# Substitutions in a minibinder against a SAM-dependent methyltransferase

The target is a SAM-dependent methyltransferase from Bacillota.

Target sequence: MQLSARMERLASKVPYGSRLADVGTDHGYIPIALVLGGRISFAVAMDVNPGPLKRAEEHIRGQKLSAYIETRLSDGLTALRAGEADTVLIAGMGGALTVRILKGGAHCLCDVKELILQPQSEIHLVRKWLCENGYRITEEDMVQDAGKFYPIMKAVHGEQQTPGEVELYYGSTDRQKSPAVFEAYIRNELRKNENIRRRLKEHGQENSVRMGELEKEKRRLEEALYGISRQKRGETEYEMQ

Starting binder: MPKRPLTPEEEAALDARMAALFRSQLEQVRVILKRHAERVAAGTGTGEQLEADIKELMERGRANLARIRALDPEELR

Co-folded model of the target and the binder:
Amino acid sequence: MQLSARMERLASKVPYGSRLADVGTDHGYIPIALVLGGRISFAVAMDVNPGPLKRAEEHIRGQKLSAYIETRLSDGLTALRAGEADTVLIAGMGGALTVRILKGGAHCLCDVKELILQPQSEIHLVRKWLCENGYRITEEDMVQDAGKFYPIMKAVHGEQQTPGEVELYYGSTDRQKSPAVFEAYIRNELRKNENIRRRLKEHGQENSVRMGELEKEKRRLEEALYGISRQKRGETEYEMQ
Amino acid sequence: MPKRPLTPEEEAALDARMAALFRSQLEQVRVILKRHAERVAAGTGTGEQLEADIKELMERGRANLARIRALDPEELR
Repeated sequence: MQLSARMERLASKVPYGSRLADVGTDHGYIPIALVLGGRISFAVAMDVNPGPLKRAEEHIRGQKLSAYIETRLSDGLTALRAGEADTVLIAGMGGALTVRILKGGAHCLCDVKELILQPQSEIHLVRKWLCENGYRITEEDMVQDAGKFYPIMKAVHGEQQTPGEVELYYGSTDRQKSPAVFEAYIRNELRKNENIRRRLKEHGQENSVRMGELEKEKRRLEEALYGISRQKRGETEYEMQ
Repeated sequence: MPKRPLTPEEEAALDARMAALFRSQLEQVRVILKRHAERVAAGTGTGEQLEADIKELMERGRANLARIRALDPEELR
């Protein structure tokens, strides 16, 4: 069995000895790897769709792990029982869906010690919701896998002031575990933004709503890049002292 | 037995040792699965043998992780 770089990084975020709920499980690969690796001894692999869930069950059974990993049909967290899990993983979904799943988990999330989230779109909605709903983001990470960038965050119960717009979109540089990958991501997003803006100008759409949105995005990305540069200078000066 | 809180450096060292063990365990899973496939091709592979091999690996992994987690903080530095 082999994990992608994305799945391996997500698995690494799961605390030793966790009781894991894997929401929207991908063939059960992450729970299977964690149990086989000896890192956990209990997981619930959850999915809203019976087909994907049946495939996860087949993989779990084929690895002889049915005593450790339960499959469960669930719309997000609705079928997870209170106290059953202390760690929840939600990965590979859009940010709006991630927020809806979290909203639907009030019955069980009070007992959850740690959230591990890998939203793939509208990520600022996830950070905003967490900060407004009694969560504190303790870690940011970024993994590059097959040319794509995947932000990961860890959150716990706690109070945090809602951060500014740049941090909502891209995360705290102070808590970022992979600053070089994060910088590569920001520079890549700037290049993509520049290419699209150039095309809009070539087609006479310079004054469009779309162009205005891209200009706002450009400013956020430039501010994020400036923040990365300041942190690198601070780290270098501190270590030389 | 409860231990004193780890420093950030000690925590990072513990995490690195646990990550290395995790990767080693997954590599051993690949070895077990390859051996099972060879036995199946030779007509001698059974589900019971595969289950026994996997249980032994997981028991050994748990014991190794417990040992690493029981290290004195001084041994992590």

No experiment stands behind these structures or binding outcomes; all are computed predictions.

## Met18Ile

Problem: In what direction, if any, would Met18Ile move predicted binding?

Solution: Downward, so the starting binder remains the incumbent, the best design so far. Met18, on binder helix 1, only grazes target Arg39, and the isoleucine variant cannot be placed reliably. So faint a contact does not explain the loss.

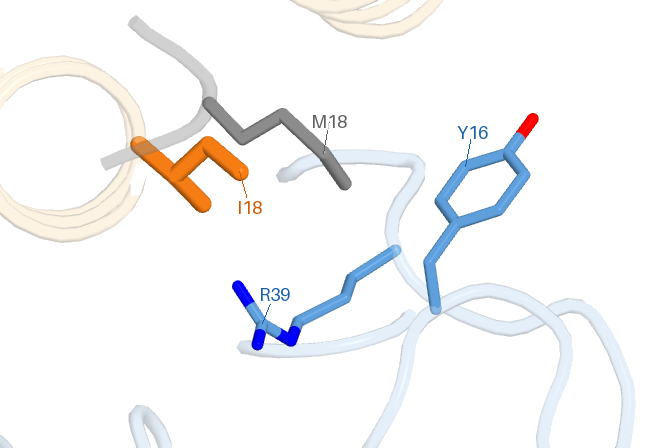
Met18Ile, with the old side chain in gray, the new in orange, and target Tyr16 and Arg39 in blue. Each close-up shows one of several predicted models, with close polar atoms joined by dashes; a bond that most other predictions lack is treated as absent in the text.

## Leu50Glu

Problem: Is predicted binding diminished in the Leu50Glu variant?

Solution: Yes, greatly. Leu50, on binder helix 2, rests against target Lys64. Glutamate might seem a natural partner for lysine, yet no dependable complex emerges. Perhaps leucine's shape suits the hydrocarbon stem of that lysine.

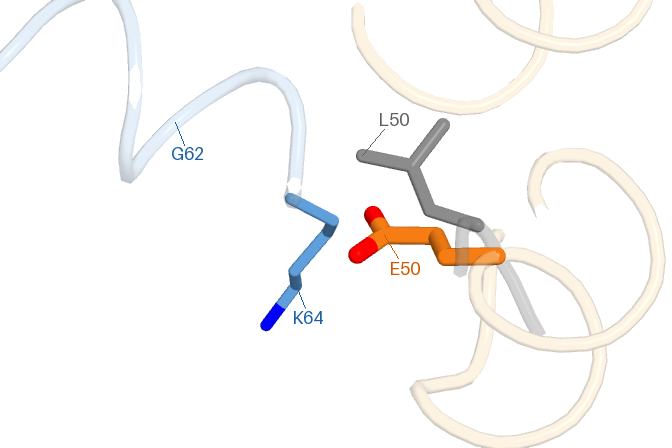
Leu50Glu beside target Gly62 and Lys64.

## Leu65Tyr

Problem: Hypothetically, would Leu65Tyr make this binder worse at binding or better?

Solution: Far better, by prediction, and this design becomes the incumbent. On helix 2, leucine lies against target Tyr16 and Gly38. Tyrosine keeps both contacts and adds packing and a hydrogen bond with target Arg39, probably because its ring and hydroxyl reach farther across these loops. Elsewhere, binder Gln25 gains a hydrogen bond to the backbone of target Gly37, while binder Phe22 leaves target Ala33.

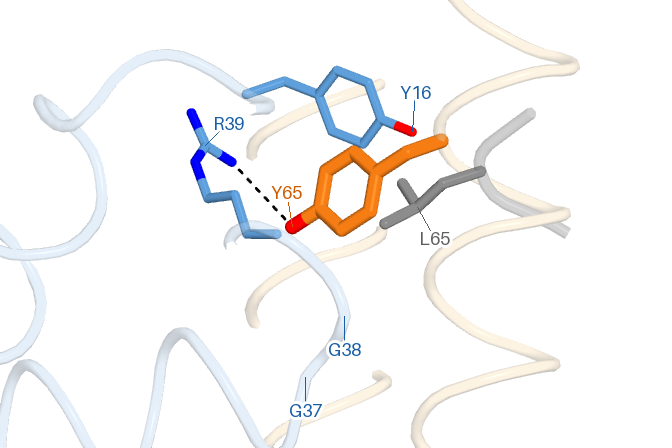
Leu65Tyr with target Tyr16, Gly37, Gly38 and Arg39.

## Leu26Tyr + Gly47Tyr

Problem: With Leu26Tyr + Gly47Tyr, is modelled binding tightened or loosened?

Solution: Much loosened, by the look of it. In the incumbent, Leu26 on helix 1 meets target Glu8 and Ala33, and Gly47 on helix 2 brushes target Lys64. The variant finds no convincing position. Either ring may be too bulky, but their effects cannot be separated.

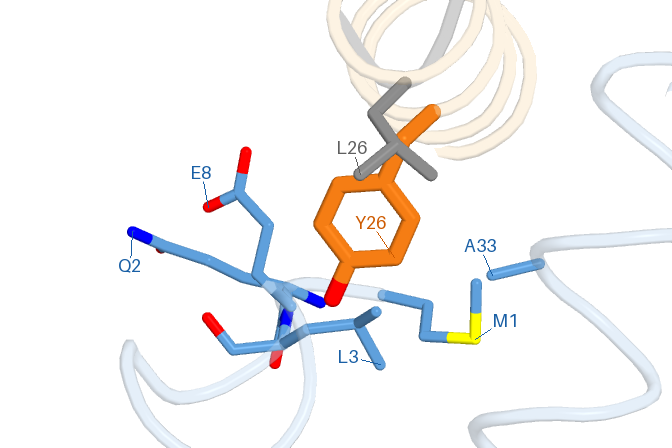
Leu26Tyr, overlaid on the incumbent's pose, near target Leu3, Glu8 and Ala33.

## Phe22Glu

Problem: Which way, if at all, would Phe22Glu move computed binding?

Solution: Sharply downward. Phe22, on helix 1, nestles among target Glu8, Ala11, Ser12 and Leu34. Glutamate instead meets target Gly37 and forms a salt bridge with Arg39, and binder Gln25 loses its hydrogen bond. The charge pair apparently cannot replace a ring seated on a largely nonpolar patch.

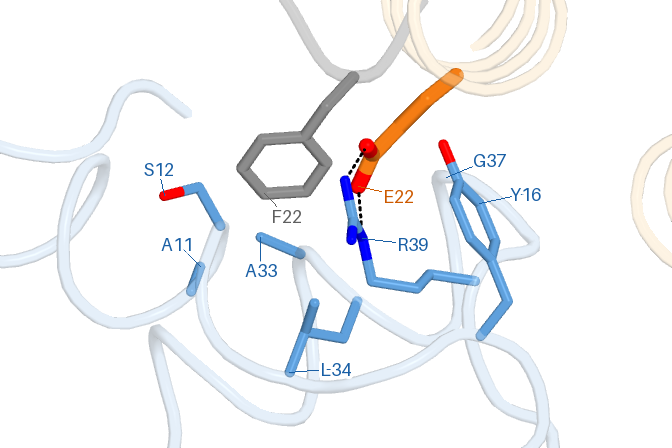
Phe22Glu among target Ala11, Ser12, Leu34, Gly37 and Arg39.

## Gln25Phe + Gly61Phe

Problem: Is expected binding diminished in the Gln25Phe + Gly61Phe variant?

Solution: Yes, severely. Gln25 on helix 1 hydrogen-bonds to the backbone of target Gly37, while Gly61 on helix 2 skims target Gly37 and Gly38. With both replaced, the binder's placement is uncertain. Phenylalanine cannot supply that bond, and either ring could crowd this stretch.

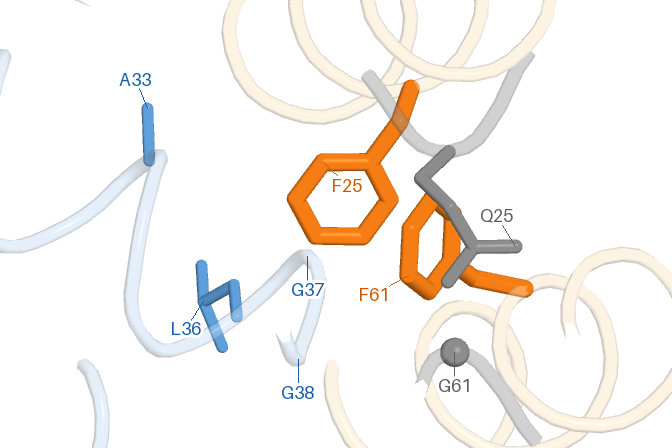
Gln25Phe + Gly61Phe around target Leu36, Gly37 and Gly38.

## Arg69Val

Problem: Would Arg69Val be expected to make binding worse or better?

Solution: Neither, to any clear degree, so the incumbent keeps Arg69. Both side chains reach from helix 2 to target Tyr16, which suggests that this contact needs no positive charge.

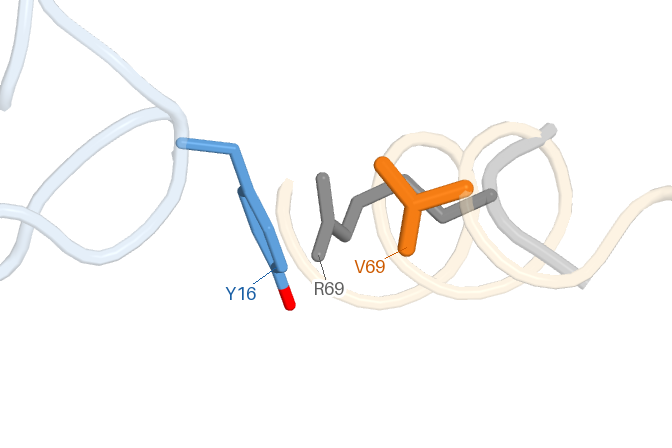
Arg69Val beside target Tyr16.

## Val29Met

Problem: With Val29Met, is predicted binding tightened or loosened?

Solution: Loosened a great deal, it appears. Val29 on helix 1 sits against target Leu36, and methionine leaves no trustworthy bound arrangement. Since both residues are nonpolar, valine's compact shape may be what matters.

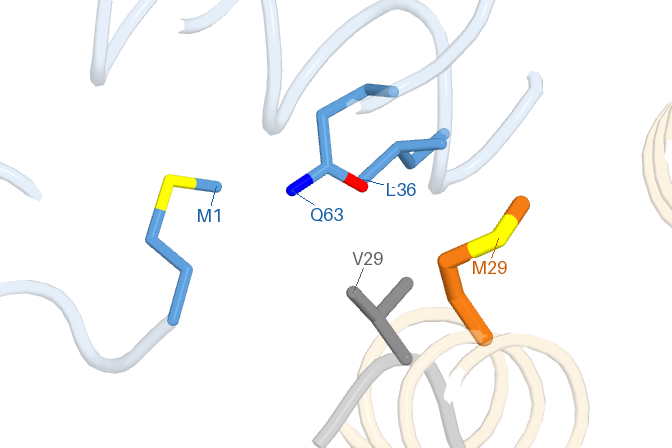
Val29Met with target Met1, Leu36 and Gln63.

## Leu26Phe + Leu33Lys

Problem: In what direction, if any, would Leu26Phe + Leu33Lys move modelled binding?

Solution: Steeply downward. On helix 1, Leu26 contacts target Glu8 and Ala33, and Leu33 contacts target Gln63. The variant has no clear fit. A ring at position 26 again accompanies a loss, although the new charge at 33 could also be responsible.

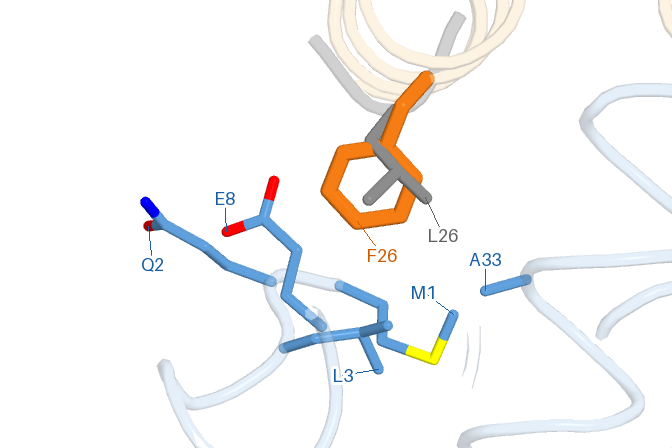
Leu26Phe near target Leu3, Glu8 and Ala33.

## Phe22Asn + Val29Ile

Problem: Is computed binding diminished with Phe22Asn + Val29Ile?

Solution: Yes, heavily. The incumbent's Phe22 covers the patch around target Ala11 and Leu34, and its Val29 meets target Leu36; the variant's contacts cannot be assigned with confidence. Losing the ring may hurt, as may enlarging position 29, and both readings agree with the single substitutions.

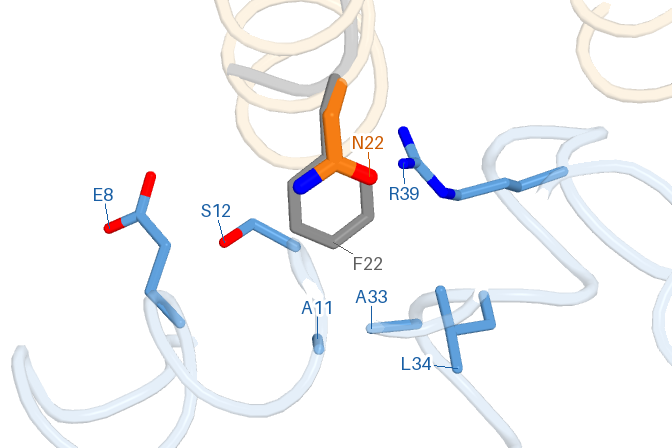
Phe22Asn, overlaid on the incumbent's pose, with target Glu8, Ala11, Ser12 and Leu34.

## Arg30Pro + Ala66Glu

Problem: Hypothetically, would Arg30Pro + Ala66Glu make binding worse or better?

Solution: Better, as modelled, and both join Tyr65 in the incumbent. On helix 2, Ala66 scarcely reaches target Tyr16, whereas glutamate lies against it and forms a hydrogen bond. On helix 1, Arg30 grazes target Met1 and Gln2, and proline grazes only Met1. Binder Phe22 gains target Leu3 and Ala33, and binder Arg62 gains target Tyr16, though the Gln25 hydrogen bond is among the contacts lost. Glu66 offers a tempting explanation, but neither substitution is tested alone.

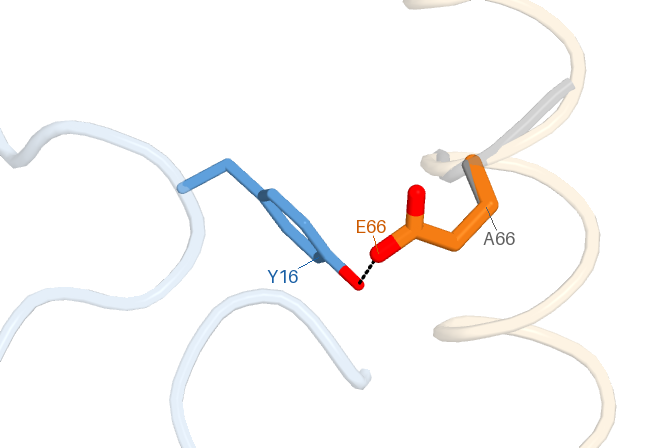
Ala66Glu beside target Tyr16.

## Arg23Tyr + Leu50Trp

Problem: With Arg23Tyr + Leu50Trp, is expected binding tightened or loosened?

Solution: Greatly loosened, by the look of it. On helix 1, position 23 trades a salt bridge with target Glu8 for contact with target Ser12. On helix 2, tryptophan only skims target Gly62, Gln63 and Lys64, where leucine rests on Lys64. The whole binder shifts, possibly through the lost charge pair, the added bulk or both.

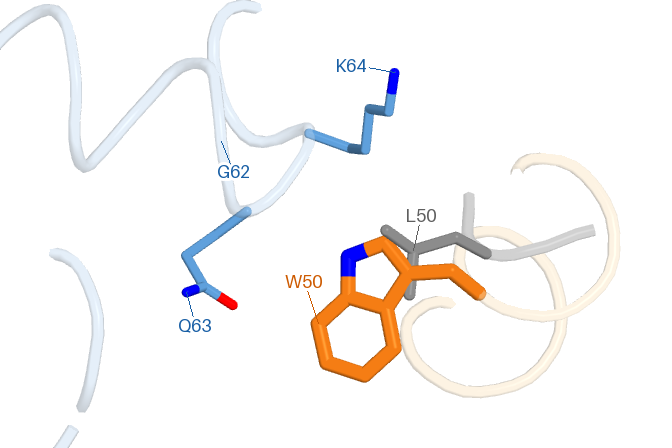
Leu50Trp with target Gly62, Gln63 and Lys64.

## Gly61Thr + Tyr65Phe

Problem: Which way, if at all, would Gly61Thr + Tyr65Phe move predicted binding?

Solution: Far downward. These helix 2 substitutions leave no reliable complex. Phenylalanine lacks the hydroxyl with which Tyr65 can bond to target Arg39, and threonine adds a side chain close to target Gly37 and Gly38. Either could account for the loss.

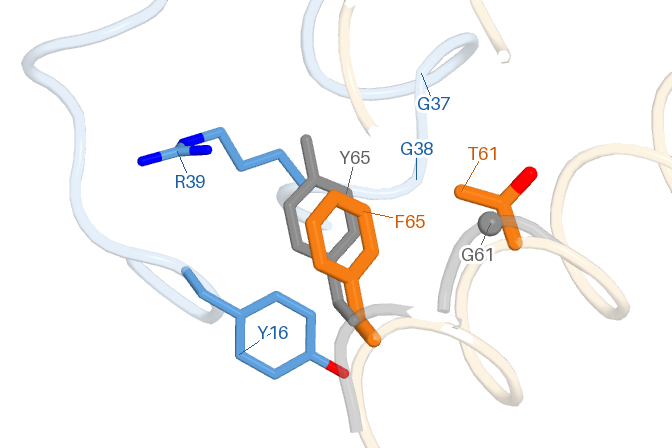
Gly61Thr + Tyr65Phe with target Tyr16, Gly37, Gly38 and Arg39.

## Gln25Met + Lys55Tyr

Problem: Is modelled binding diminished in the Gln25Met + Lys55Tyr variant?

Solution: Yes, by a wide margin. Gln25 on helix 1 lies against target Gly37, and Lys55 on helix 2 brushes target Tyr68. The variant's position is unresolved. Since the incumbent already lacks the Gln25 hydrogen bond, the contacts offer little explanation.

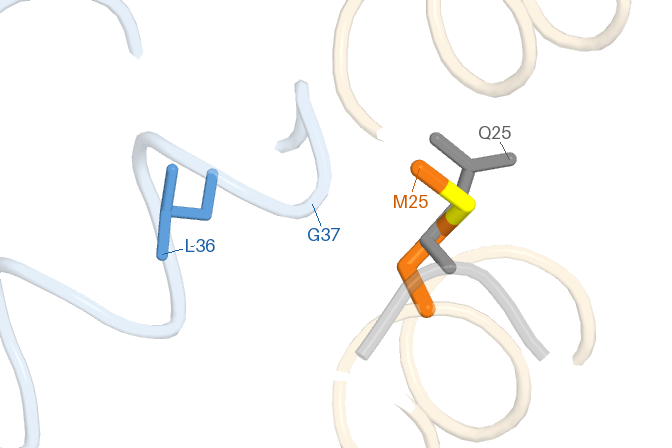
Gln25Met beside target Leu36 and Gly37.

## Phe22Leu + Leu26Phe

Problem: Would Phe22Leu + Leu26Phe be expected to make binding worse or better?

Solution: Much worse. On helix 1, Leu22 keeps target Ala11, Ala33 and Leu34 but loses Leu3. Position 26 expands from target Ala33 alone to Met1, Gln2, Leu3, Tyr29 and Ile32 as well. Meanwhile, helix 2 gives up contacts with target Tyr16, Gly38 and Lys64, so moving the ring may benefit one helix at the other's expense.

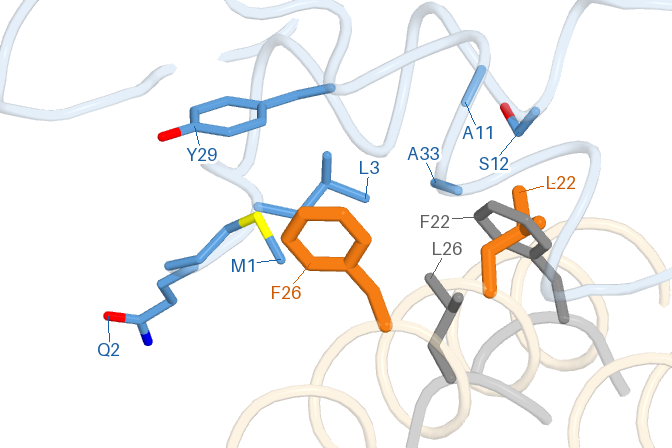
Phe22Leu + Leu26Phe among target Met1, Leu3, Ala11, Tyr29 and Ala33.

## Gly47Glu + Ile54Leu

Problem: With Gly47Glu + Ile54Leu, is computed binding tightened or loosened?

Solution: Tightened, by the look of it, and both helix 2 substitutions are kept. Gly47 hardly meets target Lys64, whereas glutamate lies along it and forms a salt bridge. Leucine at 54 retains target Gln63 and exchanges Lys64 for Leu36. Pairing opposite charges and pairing nonpolar side chains could both help, in unknown shares.

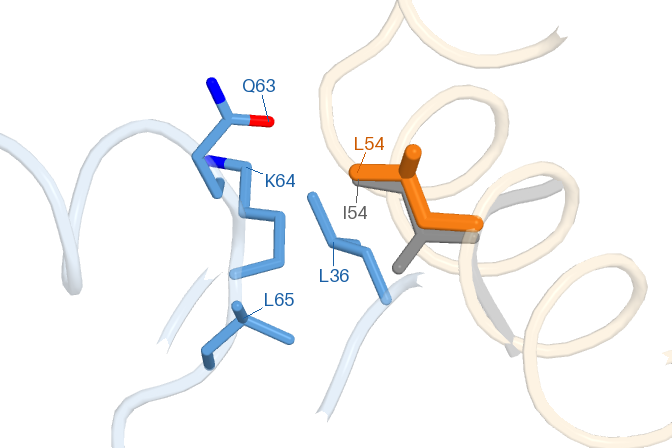
Ile54Leu with target Leu36, Gln63, Lys64 and Leu65.

## What the target wants

The best design carries Arg30Pro + Gly47Glu + Ile54Leu + Leu65Tyr + Ala66Glu and is predicted to bind far better than the start.

Its sequence: MPKRPLTPEEEAALDARMAALFRSQLEQVPVILKRHAERVAAGTGTEEQLEADLKELMERGRANYERIRALDPEELR

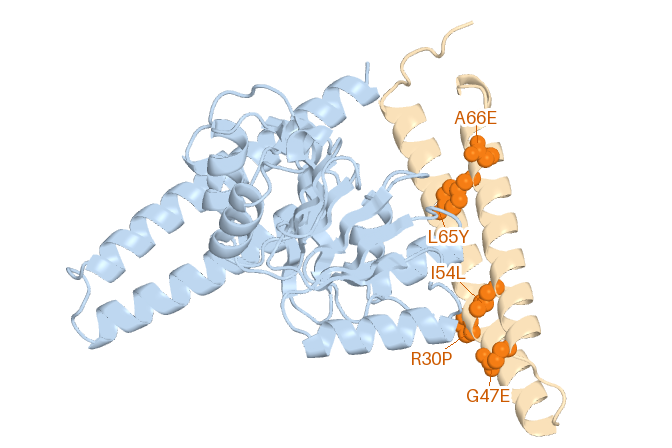
The whole final complex, with the target pale blue, the binder pale orange and side chains that differ from the start as orange spheres.

The predictions favor a nonpolar center. On binder helix 1, that means aromatic Phe22 against target Leu3, Ala11, Ala33 and Leu34, medium-sized Leu26 against Leu3 and Ala33, and compact Val29 against Met1 and Leu36. On helix 2, Leu54 and the unvaried Met58 also cover target Leu36, while Leu50 rests on target Lys64.

Around this center, they favor matched polar partners. Binder Tyr65, bonding to target Arg39, is the only gain isolated by a single substitution. Binder Glu66 at target Tyr16, binder Glu47 at target Lys64 and binder Arg23 at target Glu8 have support only from paired substitutions. Position 69 accepts arginine or valine.

On the binder, the predictions disfavor glutamate at 22 or 50, methionine at 29 and isoleucine at 18. Rings at 26, larger residues at 61 and nonpolar replacements for Gln25 also look risky, though each appears only alongside another substitution.